# Variants of a minibinder against a Hibiscus RNase H type-1 domain-containing protein

Target sequence, possibly one domain of the protein: MWSSKNSGILYASTSTSCGCKSKTRKMAHELHCPLCTTMTKNGDSILIPPITAPIKWCFWKKPLPGCIKLNTDGSVIPGSSAFGGLLRDDRGNPICAFVTKSFEDNVFLVELMAVWRGLILASDLGISTIWVESDSSNVVKAIDRELKYGPEIGCYLSQIWELLDSFENHLVTHSWREANKAADYLSKMRVGEDDDLLLWPVDFPYMLRNIIKDDAQGKIYFRP

Starting binder, 82 residues: SIRFMFLLLDHLNVFIGGGPDGEKGAQKLLDHIRKFLEKHGSPEARALFEEFAALIRDPNLSAEEKRRELEEFRRRYAELAQ

Predicted structure:
């Protein structure tokens, strides 16, 4: 069930109803919540977006059983850049995370390094089916061989392709930034003297555990 | 820290197998490692690194030989950091 009035934060539900505008059944077509639906003549459900601006929403999607999802992100602050990522199972439970300081300040390269590092971690853990999500469309396009790039990027891509081929199955997709909050948190986390930190769920900070819990519960995020 | 050195060595390893395309990236990583050791390394660590860097730059060594030298540097560096 939705709680859109109280927080502006919506959670996905197995129910099709939301609490924001369903009070008047006569006027079902006036449901303007981005998660509300309106039945067509044929019984199809549609979403009716707001008049003034398109509302886009997203959520962190659980992988299928037997598949582990890798979310990665980078944070580029000159002299203080870092990247991180997180592995989660089909219930949204975390397996392992990493945070790595970056010696590079190029956004594309930092986000590519995050994928490379995360795949090494997944391989070391013996994961057989991996779903990689990055909020960089350029990183996804580069891995899909849809961009041209220089030799340095090419060396990382060659390693990424070799790693991906070593899994029994793999998938690489784009994630909206708003649904990639766990990886974003990790990329911005202060790690003291450790320049490449592995984190296990028992040691996760409270804020990270809350983001992971929200994602596993299907929290809906708005894209402005 | 030893972990940051190991991270830099992991990145350097990406370029060892890259042939001519990897040579610029390898030089860049060697420069990063040299800068790190100028700030944080002992004279012994810096000398050890220059021996290693010369081997990585040696065009007569194979990628396999260079990776073996990388692992040897990792081991000896860790001993110096004790």
């Amino acid at each position: 069930m939705w709680s859109s009035k109280n927080s502006g934060i919506l959670y996905a539900s197995t129910s099709t109803s939301c609490g924001c505008k369903s009070k008047t059944r006569k006027m079902a077509h006036e449901l303007h919540c981005p998660l509300c639906t309106t039945m067509t003549k044929n019984g199809d459900s549609i979403l009716i977006p707001p008049i003034t601006a398109p509302i886009k929403w997203c959520f962190w999607k659980k992988p299928l059983p037997g598949c582990i999802k890798l979310n990665t992100d980078g944070s580029v602050i000159p002299g203080s850049s870092a990247f991180g990522g997180l592995l989660r199972d089909d219930r949204g439970n975390p397996i392992c995370a990493f945070v790595t300081k970056s010696f590079e300040d190029n956004v594309f390269l930092v986000e590519l390094m995050a994928v490379w590092r995360g795949l090494i971690l997944a391989s070391d853990l013996g994961i057989s089916t991996i779903w990689v999500e990055s909020d960089s469309s350029n990183v996804v396009k580069a891995i899909d061989r849809e961009l041209k790039y220089g030799p340095e990027i090419g060396c990382y891509l060659s390693q990424i392709w070799e790693l991906l081929d070593s899994f029994e199955n793999h998938l690489v997709t784009h994630s909206w930034r708003e649904a990639n909050k766990a990886a974003d948190y990790l990329s911005k986390m202060r790690v003291g003297e450790d320049d490449d930190l592995l984190l296990w769920p028992v040691d996760f900070p409270y804020m990270l555990r809350n983001i992971i819990k929200d994602d596993a519960q299907g929290k809906i995020y708005f894209r402005p | 820290s030893i972990r940051f050195m190991f991270l830099l060595l992991d990145h350097l390893n990406v370029f060892i197998g890259g042939g001519p395309d990897g040579e610029k990236g390898a030089q860049k990583l060697l420069d990063h490692i040299r800068k790190f050791l100028e700030k944080h390394g002992s004279p012994e660590a810096r000398a050890l690194f220059e021996e290693f860097a010369a081997l990585i730059r040696d065009p007569n060594l194979s990628a396999e030989e260079k990776r073996r030298e990388l692992e040897e540097f990792r081991r000896r560096y860790a001993e110096l950091a004790q």

The site on the target combines helical residues (including Trp116, Arg117, Glu152, Cys155 and Tyr156) with strand residues such as Thr100 and Asp196. Loops contribute Phe103, Glu104, Asp194 and Asp195.

All structures and binding changes described here are computed, not measured. Each design is compared with its parent, the best design up to that point.

## 1. D21F

D21F replaces an acidic residue in binder helix 2 with an aromatic one. The starting design has no reliably modelled binding mode, so Asp21 has no assignable contacts. With this edit, predicted affinity stays about the same. The binder's placement remains uncertain, and the edit is not kept.

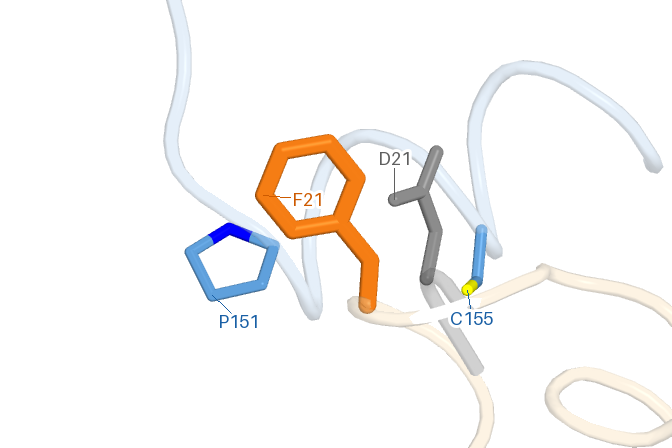
D21F near target Pro151 and Cys155, with the old side chain gray, the new one orange and target residues blue. The close-ups each come from a single predicted structure, whose polar contacts are dashed; the text follows the consensus of the predictions, so the two can differ.

## 2. F15H

F15H puts a smaller, more polar ring in binder helix 1, where the partners of Phe15 are likewise undefined. Predicted binding suffers. Neither design docks convincingly, so contacts cannot explain the decline, and Phe15 stays.

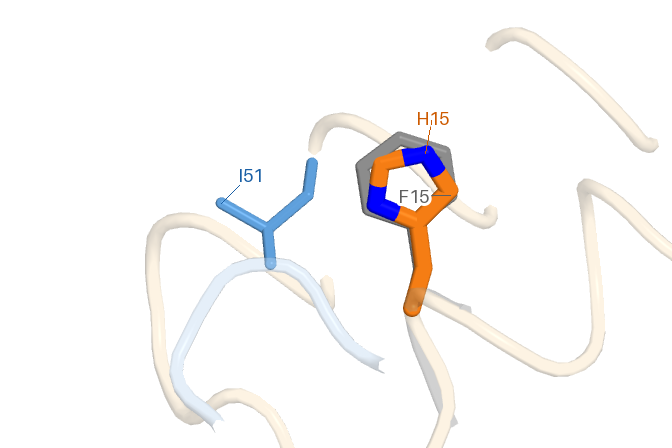
F15H and target Ile51, with the parent superimposed on the variant's pose.

## 3. L8W

L8W enlarges Leu8 in helix 1 of the still unplaced binder. The predicted binding outlook is negative. No dependable complex emerges to suggest a cause, and the starting design remains the parent.

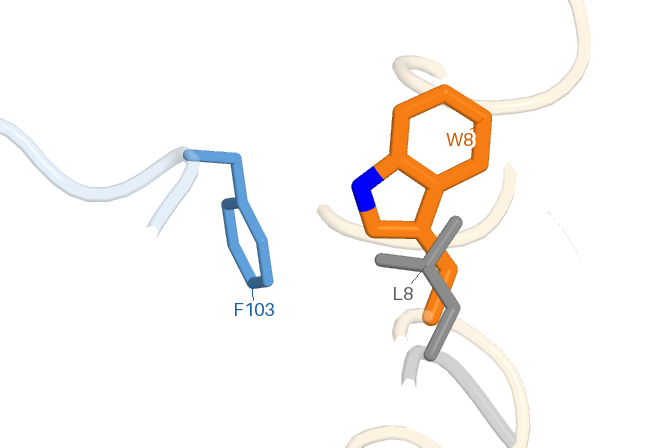
L8W with target Phe103.

## 4. G18H

G18H adds a side chain in the binder loop between helices 1 and 2, where Gly18 has no assignable partner. Where this edit is made, predicted affinity climbs sharply. The binder now adopts a well-defined position, with His18 resting against target Cys155. Added packing and reduced loop flexibility may both contribute. This design becomes the parent.

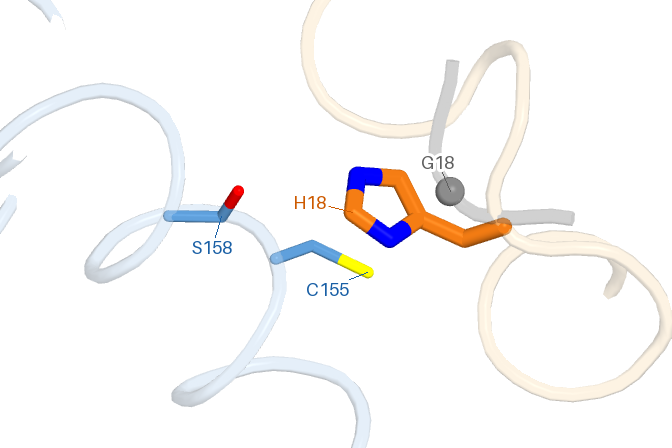
G18H with target Cys155 and Ser158.

## 5. V14I

V14I adds one carbon to Val14 in binder helix 1, which lies against target Trp116, Cys155, Tyr156 and Gln159. Modelled binding suffers. Ile14 keeps the same partners, and binder His32 gains a hydrogen bond to the backbone of target Phe103, so the contacts do not explain the loss. The space may simply fit valine better, and Val14 stays.

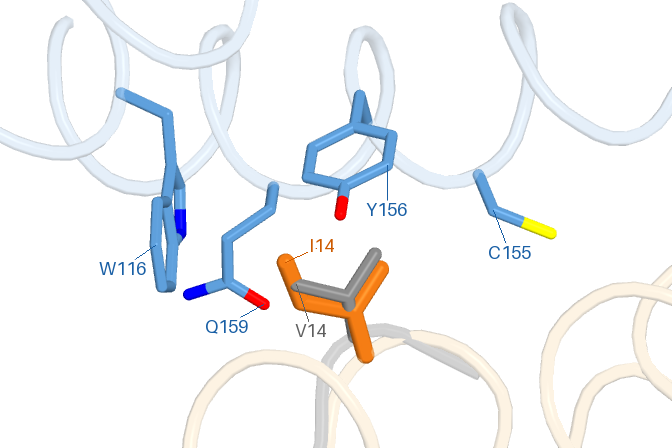
V14I with target Trp116, Cys155, Tyr156 and Gln159.

## 6. V14W

V14W places an indole where binder Val14 meets that same target patch. The predicted outlook is strongly negative. The binder can no longer be placed reliably. Together with V14I, this suggests a confined space in which more bulk carries a greater cost. The parent is unchanged.

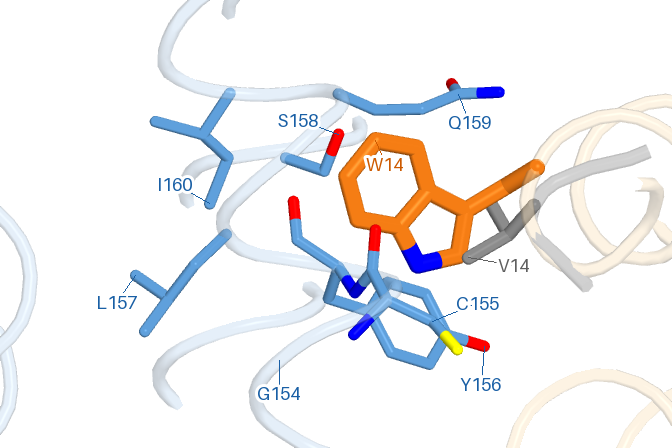
V14W superimposed on the parent's pose, with target residues Gly154 through Ile160.

## 7. L29Q

L29Q introduces an amide in binder helix 2, where Leu29 rests on target Phe103. With this edit, predicted affinity falls steeply. Gln29 only grazes target Tyr156, and the binder shifts. Its Arg3 loses a hydrogen bond to the backbone of target Asp196, while its Phe4 and Leu8 lose packing against target Asp194 and Phe103, respectively. A nonpolar contact with Phe103 probably helps seat the whole binder. The edit is dropped.

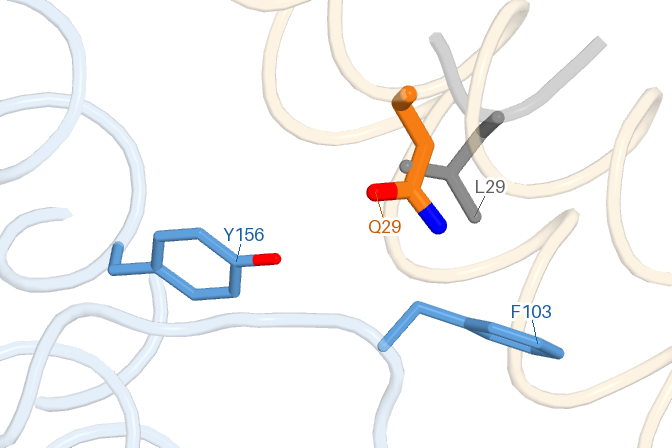
L29Q with target Phe103 and Tyr156.

## 8. H18F

H18F exchanges the binder's loop histidine, which contacts target Cys155, for a nonpolar ring. Predicted binding suffers greatly. Phe18 still meets Cys155 and also reaches target Ser158, so lost contacts are not the explanation. Histidine's polarity or smaller size may matter, and it is retained.

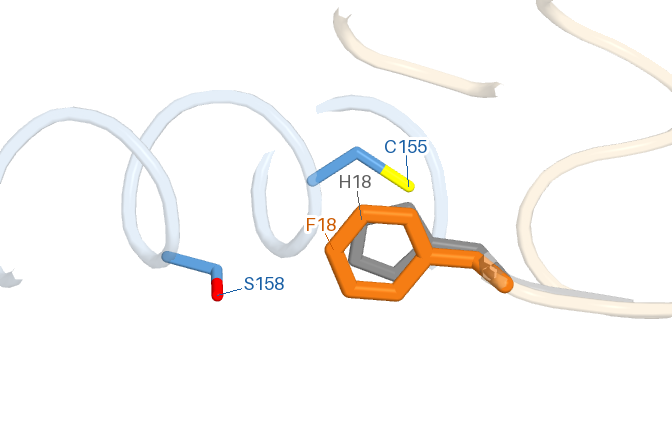
H18F with target Cys155 and Ser158.

## 9. F15I

F15I substitutes a branched aliphatic side chain for binder Phe15, which in this parent lies against target Glu152, Cys155 and Tyr156. The computed binding outlook is strongly negative. The variant has no well-defined binding mode, perhaps because isoleucine cannot cover this surface as a flat ring does. Phe15 stays.

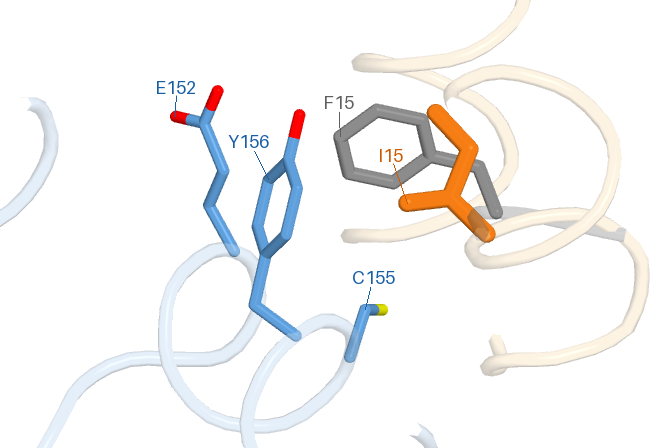
F15I superimposed on the parent's pose, with target Glu152, Cys155 and Tyr156.

## 10. F6N and L29I

F6N replaces binder Phe6, a helix 1 residue with no persistent target contact, while L29I moves the branch point of binder Leu29, which touches target Phe103. Where both edits are made, predicted affinity climbs. Asn6 also lacks a steady partner, and Ile29 keeps the Phe103 contact. A better fit at position 29 or removal of an unneeded hydrophobic ring could be responsible, but the effects cannot be separated. Both edits are carried forward.

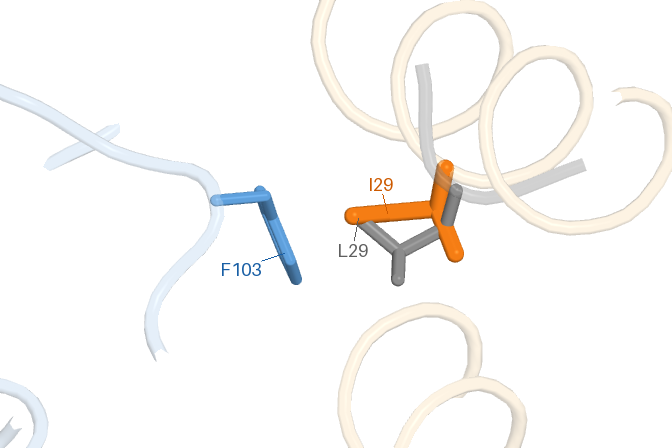
L29I with target Phe103.

## 11. F15W

F15W enlarges the binder ring that meets target Glu152, Cys155 and Tyr156. Modelled binding suffers severely. The binder again loses its defined placement. Since histidine and isoleucine also rank below phenylalanine, the position seems to need a nonpolar ring of this particular size. The edit is not kept.

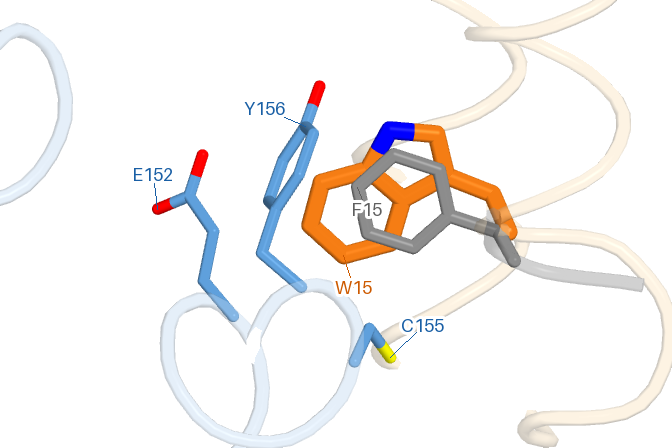
F15W with target Glu152, Cys155 and Tyr156.

## 12. L7E and K39Q

L7E puts a charge on Leu7 in binder helix 1, which contacts target Thr100, Arg117 and Asp196. K39Q neutralizes Lys39 in binder helix 2, which forms salt bridges with target Glu193 and Asp194. The predicted outlook for the pair is roughly neutral.

Glu7 forms a salt bridge with target Arg117 and touches target Thr100 and Leu197, whereas Gln39 has no lasting partner. Binder Arg3 loses its hydrogen bond to the Asp196 backbone, and binder Phe4 leaves target Asp194 and Asp195. The gains and losses may cancel. Neither edit is carried forward.

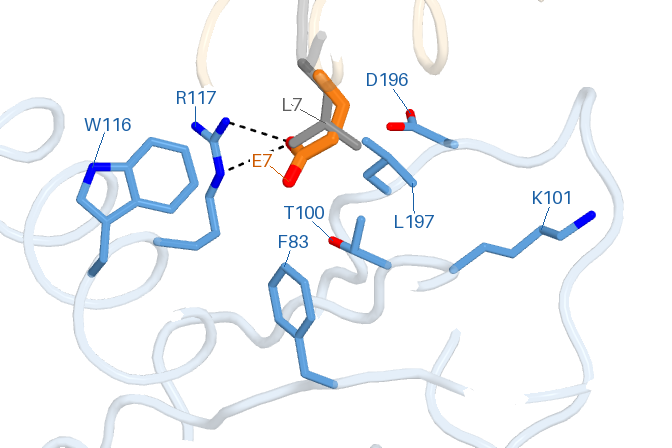
L7E with surrounding target residues, including Thr100, Arg117, Asp196 and Leu197.

## 13. K28E and I29T

In binder helix 2, K28E reverses the charge of Lys28, which pairs with target Glu104 and Glu152, and I29T alters the residue lying on target Phe103. With these edits, predicted affinity declines. Glu28 now sits near like charges, and the smaller, polar Thr29 makes no consistent target contact. Repulsion and lost packing are both plausible causes, though neither is isolated. The parent stands.

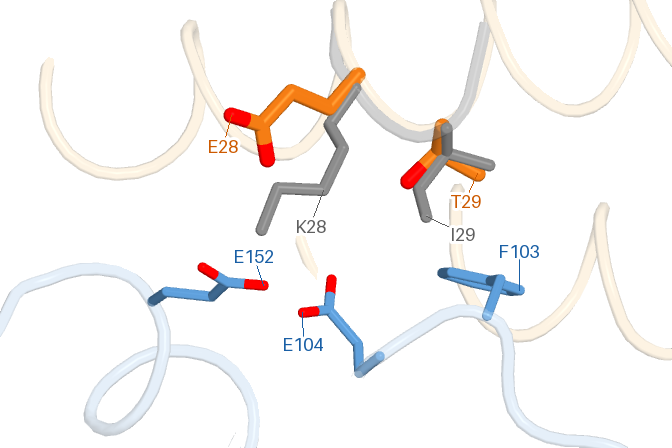
K28E and I29T with target Phe103, Glu104 and Glu152.

## 14. F4R

F4R places a positive charge in binder helix 1, where Phe4 lies against target Asp194 and Asp195. Predicted binding improves. Arg4 packs against Asp195 and forms a salt bridge with it, and binder Leu7 now reaches that residue too.

Elsewhere, binder Arg3 and Lys39 lose salt bridges to target Asp196 and Glu193, respectively, and binder Phe36 loses contact with Asp194. Despite these costs, a cation probably suits this acidic loop better than a nonpolar ring. This design becomes the parent.

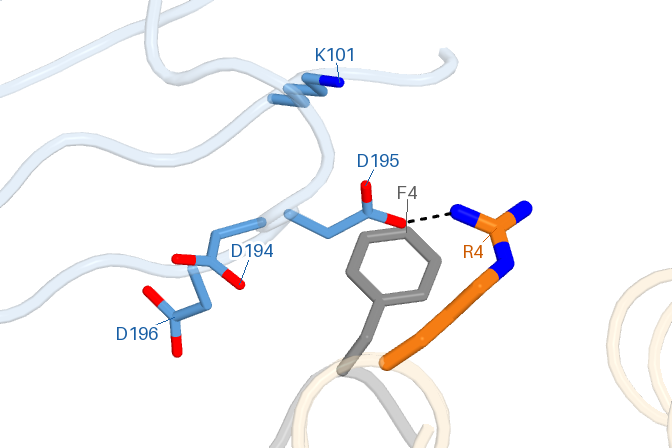
F4R with target Lys101, Asp194, Asp195 and Asp196.

## 15. L8P

L8P introduces proline into binder helix 1, where Leu8 only brushes target Phe103. The predicted binding outlook is strongly negative. Pro8 does pack against Phe103, but binder Arg3 loses its hydrogen bond to the backbone of target Asp196, and binder Arg4 loses its packing against target Asp195. Proline lacks the amide hydrogen used in helical hydrogen bonding and probably distorts this segment. Leu8 stays.

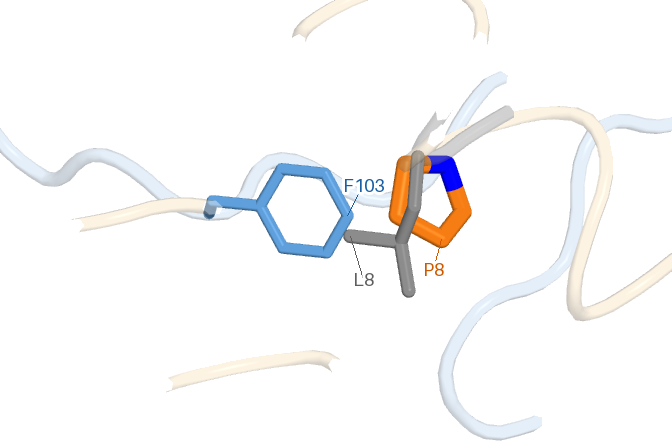
L8P with target Phe103.

## The best design and what the predictions favor

The best design carries F4R, F6N, G18H and L29I: SIRRMNLLLDHLNVFIGHGPDGEKGAQKILDHIRKFLEKHGSPEARALFEEFAALIRDPNLSAEEKRRELEEFRRRYAELAQ

It is predicted to bind far better than the starting design, and its interface is modelled with confidence.

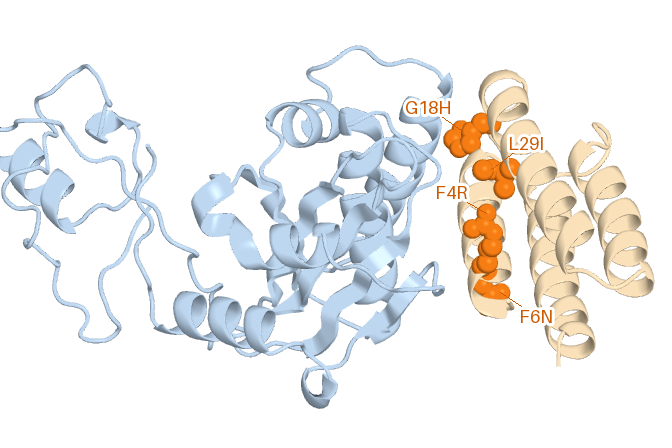
The whole final complex, with the target pale blue, the binder pale orange and side chains that differ from the start shown as orange spheres.

The predictions favor closely fitted side chains around target Cys155 and Tyr156: a small valine at binder position 14, phenylalanine at 15 and histidine at 18. Target Phe103 is best met by a branched nonpolar residue at binder position 29, with binder His32 alongside.

Around this core, the modelled interface pairs opposite charges. Binder Arg4 meets target Asp195, binder Lys28 meets target Glu104 and Glu152, and binder Asp10 meets target Arg117, against which binder Leu7 also packs. Binder His11 hydrogen-bonds to target Tyr156, and binder Arg3 to the backbone of target Asp196. The roles of binder Arg3, Asp10, His11 and His32 rest on modelled contacts alone, while Leu7 and Lys28 are varied only in paired edits.

On the binder, the predictions argue against extra bulk at position 14, a change of ring size or character at 15, glycine or phenylalanine at 18, and tryptophan or proline at 8. They also disfavor a polar residue at 29 and, less certainly, an acid at 28.